The target is bacterial 6,7-dimethyl-8-ribityllumazine synthase.

Target sequence: MLNIIEGNLKINESNKFAIVVSRFNEFITEKLLDGCIQTLANNGIEMKHVDIIKVPGTFEIPTMAGNLVDLEKYSAIICLGCVVRGETSHYDHICNAVSNEICRLGTESRIPVIFGILTCENIGQAMDRAGGSKGNKGSESALAAIEMVNLLKDIKIVCLS

Starting minibinder sequence: DDLEFESAEEIIAFAVRFLKRKRGEYSEAELRSNLNSFLQLLYEFTGQDKDYYEKEIEERLAQ

Predicted starting complex, target first:
Amino acid sequence: MLNIIEGNLKINESNKFAIVVSRFNEFITEKLLDGCIQTLANNGIEMKHVDIIKVPGTFEIPTMAGNLVDLEKYSAIICLGCVVRGETSHYDHICNAVSNEICRLGTESRIPVIFGILTCENIGQAMDRAGGSKGNKGSESALAAIEMVNLLKDIKIVCLS
Amino acid sequence: DDLEFESAEEIIAFAVRFLKRKRGEYSEAELRSNLNSFLQLLYEFTGQDKDYYEKEIEERLAQ
């Protein structure tokens, strides 16, 4: 018999979310933000419990996310951005630095810090994933945040020491 | 606004609307960065001269 534990999508009124969204490629990231907000709302989260923080670029996201974690106010932090190869000579460096630091923040802070940053070979690929043919990474990130909040809560109940 | 474009004209029109909307909010560097992303998209779509599209967009922005 397998003991499978999964997070649901039911929302507690006390859950608060921060969204950190970069302005770099904002015509794309605003679609990520729209998808994220719509998905949070569709799952019962009132917008008064959602703070949206705009930063200049993707490289600024980890600094802001870390400061938001330190406030101890949020159930999850959702990071939204778009980096396209060829728009900067430092694509690999930026993607690696940002993804590593967001991962570290999540493991050290005990709340989900969701990586909703598009790292694409071209702008067409990014558009496909910002509400196009491949879905919306912002919407997917909102669902991941809700699920992880609930899963972490459930682990504390089900997996007692 | 969907990001589904069927022609260069649709991309240009969208770019002009977006940049006009952001003109009061963005710094010149931010406006340039977003313009460059639209020029890259136009290149991906058409394979043609980015300089022509930059001039076209700038002329429409001046209107």

All structures are predicted, and every binding outcome is computed from them rather than measured.

The predicted outcome of E4N for engagement of the target is essentially no change from the starting design, which serves as the baseline. Binder loop residue E4 only grazes target G132, and the asparagine has no lasting contact, so the negative charge appears to contribute little. The substitution is not kept.

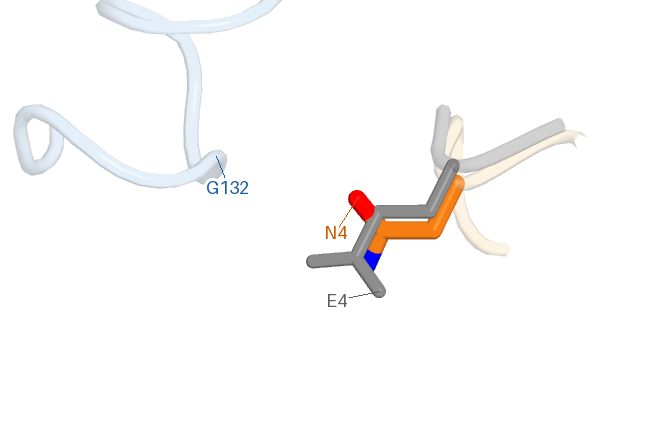
E4N near target G132, with the old side chain in gray, the new one in orange and the target in blue. Throughout, dashed lines are the polar contacts of just the one model drawn; only those that persist from model to model count as bonds in the text.

Against the target, F5P makes for a far worse predicted binder. Binder F5, in the same loop, rests against target M127, whereas the variant cannot be placed reliably on the target. Proline removes the aromatic ring and restricts the backbone, and either change could disrupt this hydrophobic contact.

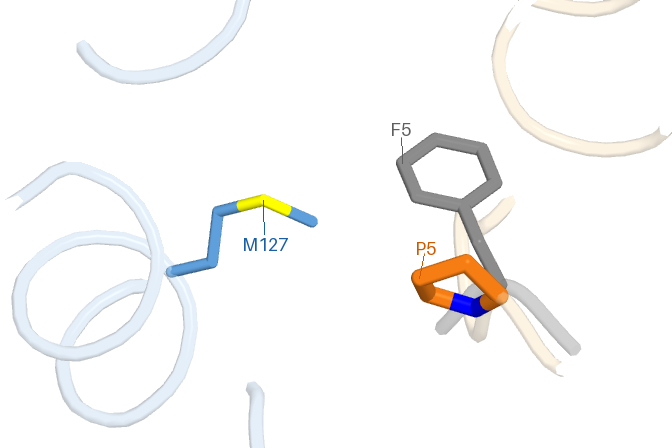
F5P with target M127.

Computed scoring of L3Q against the target places it far below the baseline. Binder L3 nestles against target I28, K31 and M127, and with glutamine no dependable binding mode emerges. A polar amide is probably a poor match for two hydrophobic side chains and the aliphatic stem of a lysine.

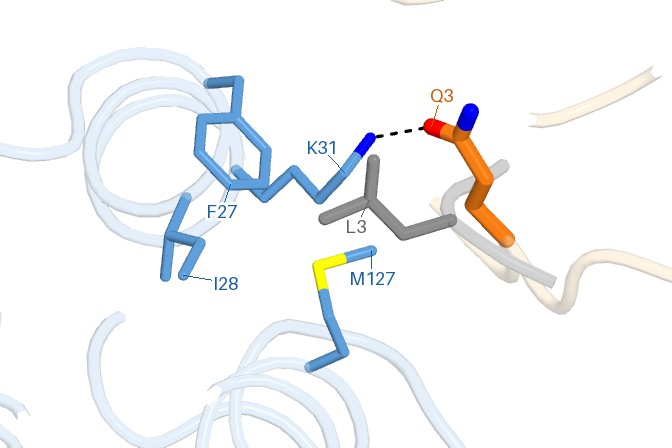
L3Q with target F27, I28, K31 and M127.

As far as binding the target goes, D51S is predicted to be neutral. Position 51 lies in the binder's third helix, where neither aspartate nor serine maintains contact with the target, which likely explains the tolerance. The baseline retains D51.

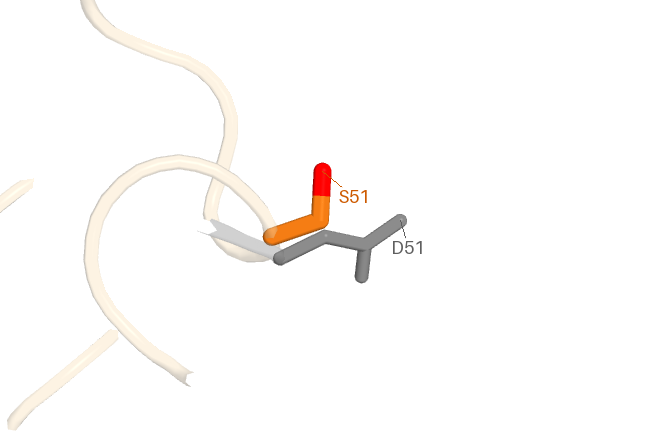
D51S, with no target residue near enough to be drawn.

Were the binder to take on E44H, the expected result would be a loss of binding. E44, in the binder's second helix, lies against target N122 and I123 and hydrogen-bonds to the backbone of I123 and G124. The variant's placement is uncertain. A carboxylate is well suited to accepting hydrogen bonds from backbone amides, an arrangement that an imidazole ring may be unable to reproduce.

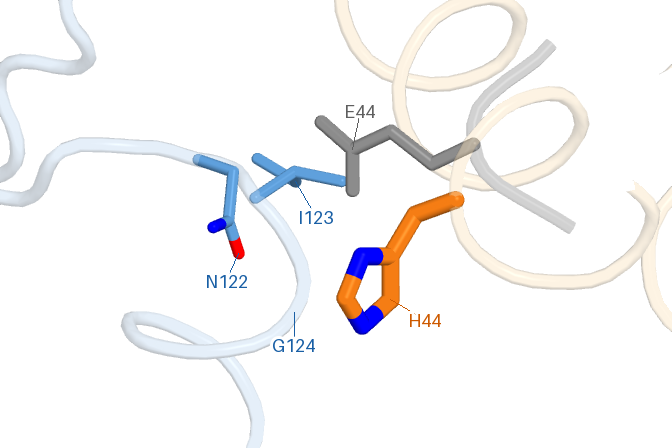
E44H with target N122, I123 and G124.

The D1G+F14L+K22R variant's predicted affinity sinks far below the baseline. In the baseline, the backbone of binder D1 hydrogen-bonds to target K31. From the first helix, binder F14 contacts target F27, and binder K22 forms a salt bridge with target E26 while lying near the like-charged target K54. The variant yields no convincing complex. Loss of the aromatic ring is a plausible cause, but it cannot be separated from the more flexible terminus or the bulkier cation.

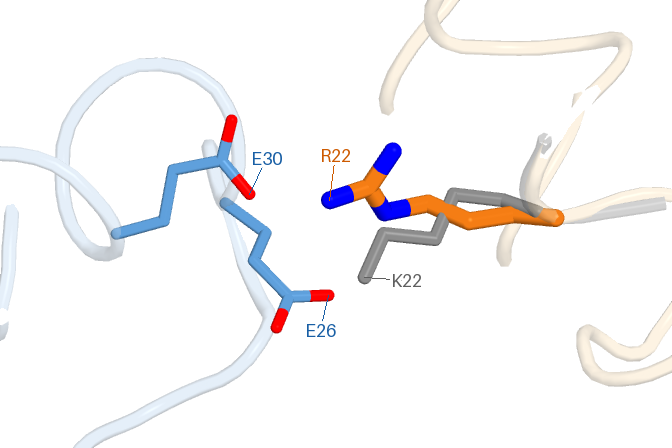
K22R with target E26 and E30, the variant superimposed on the earlier design's pose.

The predicted outcome of F38N for engagement of the target is a large loss. Binder F38, in the second helix, joins binder F14, F18 and S37 around target F27, and the variant has no well-defined bound position. A small, polar asparagine probably leaves this largely aromatic pocket incomplete.

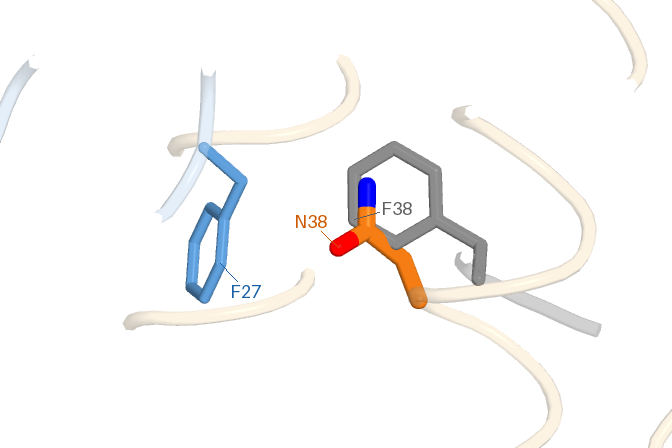
F38N with target F27.

Against the target, L3D is expected to make for a worse binder. A complex is still modelled, but the aspartate gives up the leucine's contacts with target I28, K31 and M127. Elsewhere, binder F18 gains contact with target E30, and binder E25 approaches the like-charged target E26. As with glutamine, the likely cost is lost hydrophobic packing, although the contacts do not explain why aspartate is the less damaging of the two.

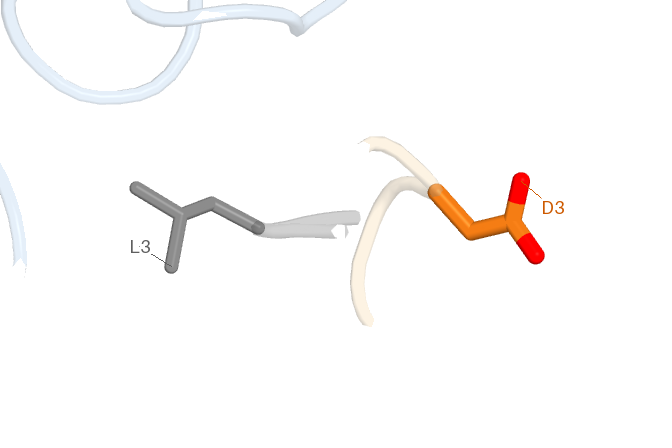
L3D, with the old binder superimposed on the new pose and no target residue near enough to be drawn.

Scoring of L3V+N34D+Q40F places its predicted binding far below the baseline. The substitutions affect the hydrophobic contacts of binder L3, the hydrogen bond from binder N34 to the backbone of target E26, and the packing of binder Q40 against target I123. No reliable complex results. Valine has less reach than leucine, aspartate lacks the amide's hydrogen-bond donor, and phenylalanine adds bulk to the second helix, so any of them could contribute.

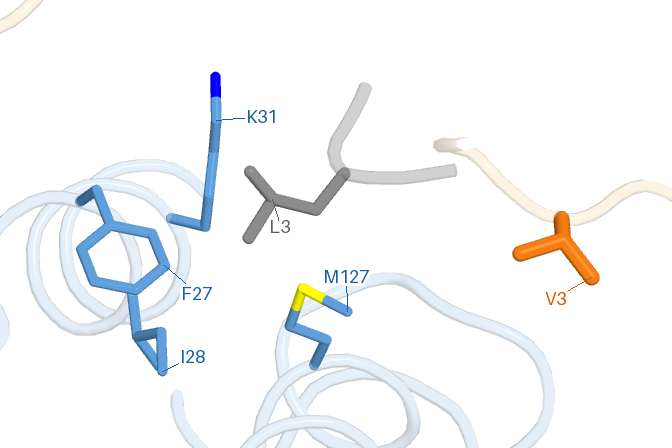
L3V with target F27, I28, K31 and M127, the variant superimposed on the earlier design's pose.

As far as modelled binding goes, Y26D+E30W+E44N is highly detrimental. In the baseline, binder loop residue Y26 lies against target E26 and hydrogen-bonds to it, binder E30 pairs with target R23, and binder E44 holds the target backbone at I123 and G124. The variant's position on the target is unresolved. An acid beside target E26, a bulky indole beside target R23 and a shorter side chain at binder position 44 are all possible liabilities.

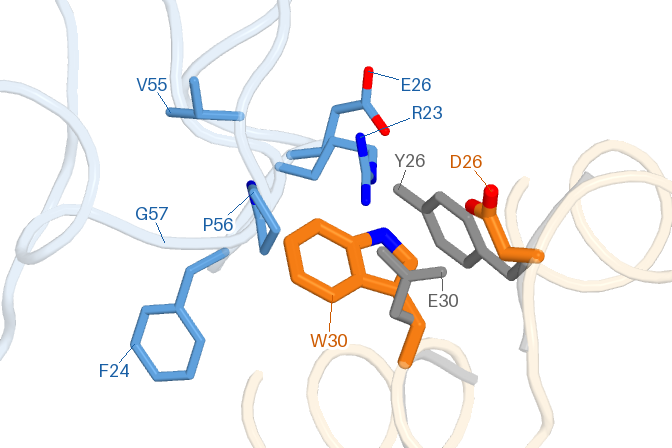
Y26D+E30W with target R23, F24, E26 and P56, the variant superimposed on the earlier design's pose.

Were the binder to take on D2V+E30D+S33Q, the result would be an improvement in predicted binding. In the second helix, binder S33 only brushes target F24, whereas the longer Q33 packs against it and hydrogen-bonds to both the backbone and side chain of target N25. Binder D30 preserves the salt bridge with target R23, and binder V2 lightly touches target G131 and G132, where D2 has no steady partner. Binder F18 and Y26 also gain contacts with target E30 and R23, respectively. The glutamine offers the most evident explanation, but its effect is not isolated. This design becomes the baseline.

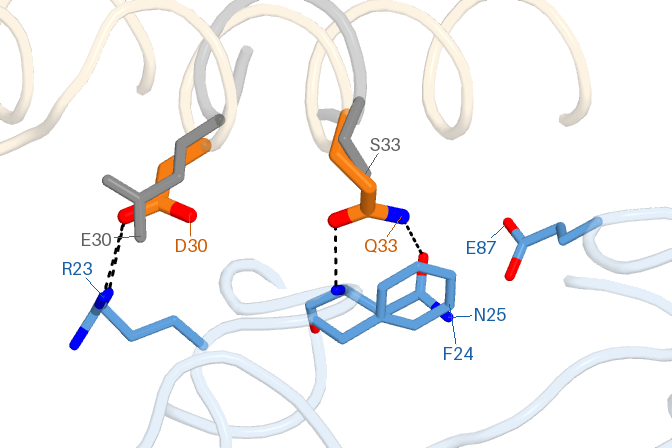
E30D+S33Q with target R23, F24, N25 and E87.

The D1W+F18N+S37T variant's computed affinity falls far below the new baseline. Before substitution, binder D1 bonds through its backbone to target K31, binder F18 covers target E26, F27 and E30, and binder S37 hydrogen-bonds to target N25 and E87 while touching F27. Afterwards, no bound arrangement is trustworthy. Removing an aromatic wall from around target F27 may be responsible, though the branched threonine or the large terminal tryptophan could also interfere.

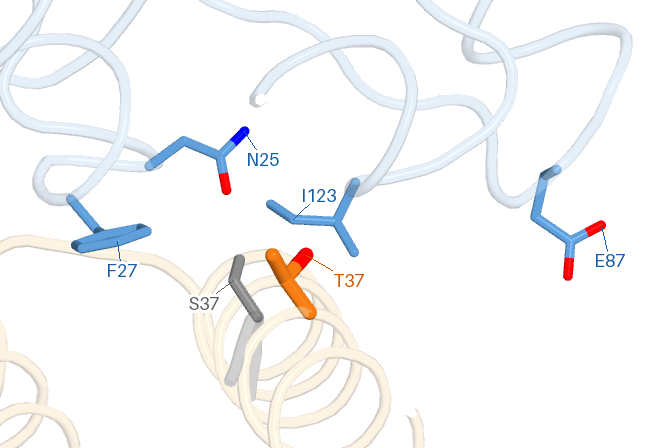
S37T with target N25, F27, E87 and I123.

For engagement of the target, the computed outcome of F5M+S37T+L41G is a large loss. Binder F5 contacts target M127, binder S37 sits by target N25, F27 and E87, and binder L41, in the second helix, spans target I123 and M127. The variant cannot be positioned with confidence. Glycine removes a hydrophobic side chain and may weaken the helix. S37T again appears only in combination, so its own effect is unknown.

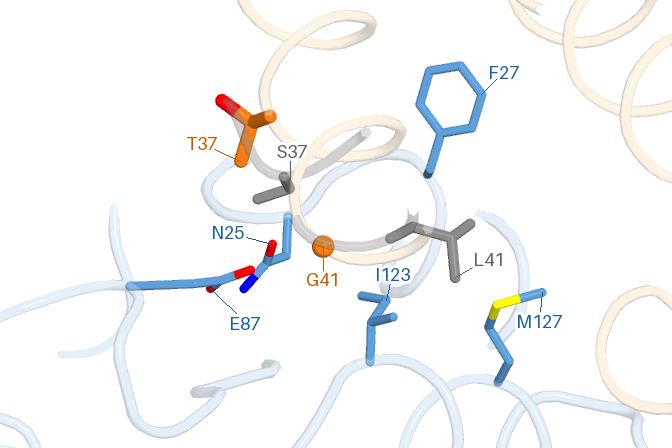
S37T+L41G with target N25, F27, E87, I123 and M127.

Against the target, D1E makes for a binder of about the same predicted strength. The backbone hydrogen bond from binder D1 to target K31 gives way to a glancing contact, which suggests that this terminal bond matters little, at least while the charge is preserved. The substitution is not carried forward.

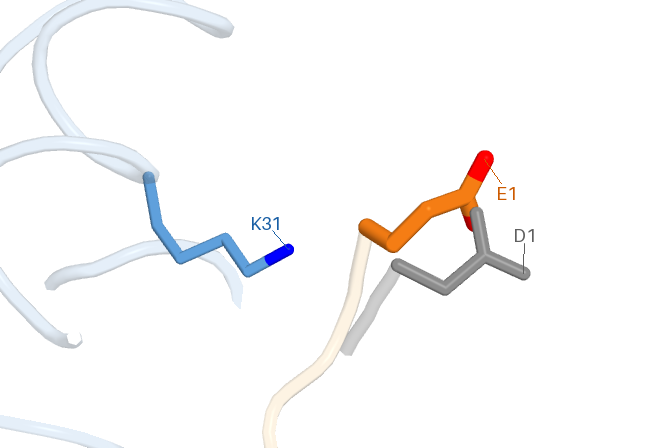
D1E with target K31.

Computed scoring puts L3P+E4N+Q33N far below the baseline. Binder L3 here contacts target F27, I28, K31 and M127, and binder Q33 engages target F24 and N25, while the variant has no credible binding mode. Because E4N alone is neutral in the starting design, the likelier causes are a proline that distorts the loop and an asparagine too short to replace the glutamine.

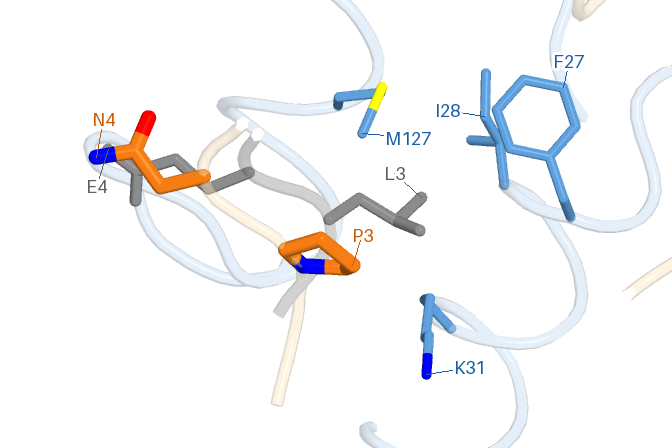
L3P+E4N with target F27, I28, K31 and M127.

As far as binding the target goes, D30G is predicted to be highly beneficial. The salt bridge from binder D30 to target R23 disappears, and the glycine makes no persistent contact of its own. Binder N34, however, gains a hydrogen bond to the backbone of target R23, and binder K22 now packs against target E26. Binder E25 also comes near the like-charged target E26, and binder F18 loses contact with target E30. Removing the side chain may let the second helix settle more favorably against the target loop, outweighing an ion pair whose value is often modest in water. This design becomes the baseline.

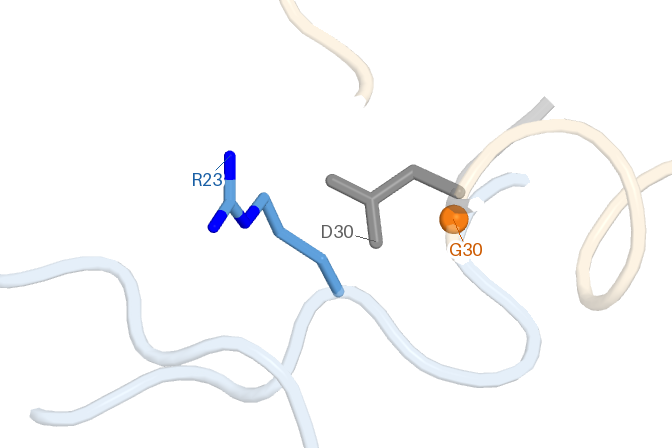
D30G with target R23.

Were the binder to take on D1E+Y26S+L41D, a large loss of binding would be expected. Binder Y26 packs against and hydrogen-bonds to target E26, and binder L41 meets target F27, I123 and M127. The variant gives no dependable complex. D1E alone is neutral in the preceding baseline, so the loss probably stems from placing a charge against that hydrophobic patch, from losing the tyrosine's reach, or from both.

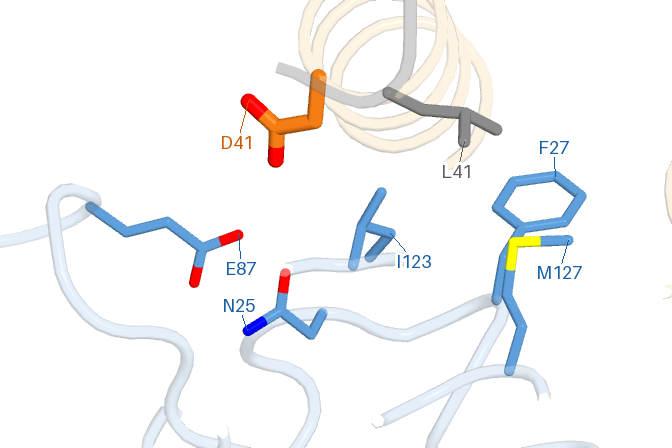
L41D with target N25, F27, E87, I123 and M127.

The F5P+N34Q+D51A variant's modelled affinity drops far below the baseline. Binder F5 rests on target M127, binder N34 hydrogen-bonds to the backbone of target R23 and E26, and binder D51 has no steady partner. The variant's placement is again uncertain. F5P is very damaging by itself in the starting design and could account for the result, leaving open whether position 34 tolerates a longer amide.

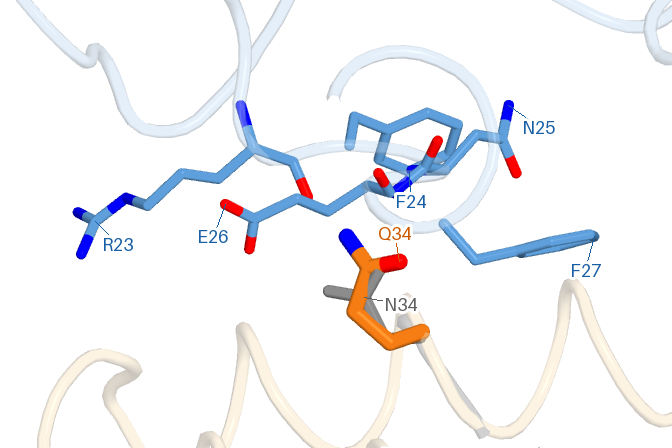
N34Q with target R23, F24, N25, E26 and F27, the variant superimposed on the earlier design's pose.

The predicted outcome of R21M for engagement of the target is no appreciable change. Binder R21, in the first helix, forms a salt bridge with target E30. The methionine has no lasting contact, while binder F18 regains its packing against target E30. The bridge therefore seems dispensable, or its loss is offset by that packing. The baseline retains R21.

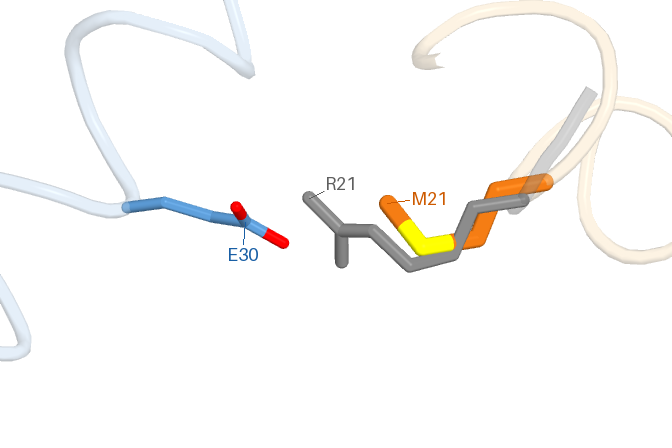
R21M with target E30.

The best design overall carries D2V+E30G+S33Q relative to the start. It is predicted to bind far better than the starting design, and its interface is modelled with confidence.

Final sequence: DVLEFESAEEIIAFAVRFLKRKRGEYSEAGLRQNLNSFLQLLYEFTGQDKDYYEKEIEERLAQ

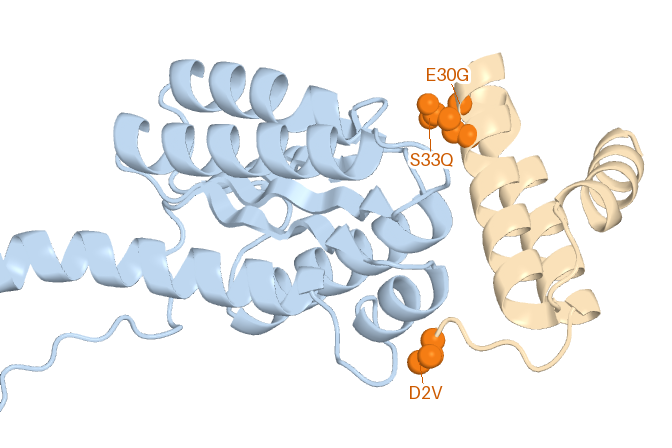
The whole final complex, with the target in pale blue, the binder in pale orange and the side chains that differ from the start as orange spheres.

The predictions favor a binder that covers the hydrophobic surface formed by target F27, I28, I123 and M127. Binder F14, F18 and F38 surround target F27 with aromatic rings, while binder L3, F5 and L41 converge on target M127, and binder Q40 lies against target I123. Single substitutions support keeping large hydrophobic side chains at positions 3, 5 and 38. The evidence for positions 14, 18, 40 and 41 comes only from contacts and combined substitutions.

Around this core, the predictions favor polar side chains that reach the target's loops and backbone. These include a carboxylate at binder position 44 for target I123 and G124 and, on less direct evidence, binder N34 for the backbone of target R23 and E26, binder S37 for target N25, and binder K22 and Y26 for target E26. Binder Q33 keeps its packing against target F24 in the final model, though not its hydrogen bonds to target N25. At binder position 30, glycine is favored over a salt-bridging aspartate. Binder positions 1, 4, 21 and 51 tolerate the single substitutions tested, without gain. The predictions disfavor polar or charged residues at the core hydrophobic positions, proline in place of the N-terminal loop's contact residues, and histidine in place of binder E44.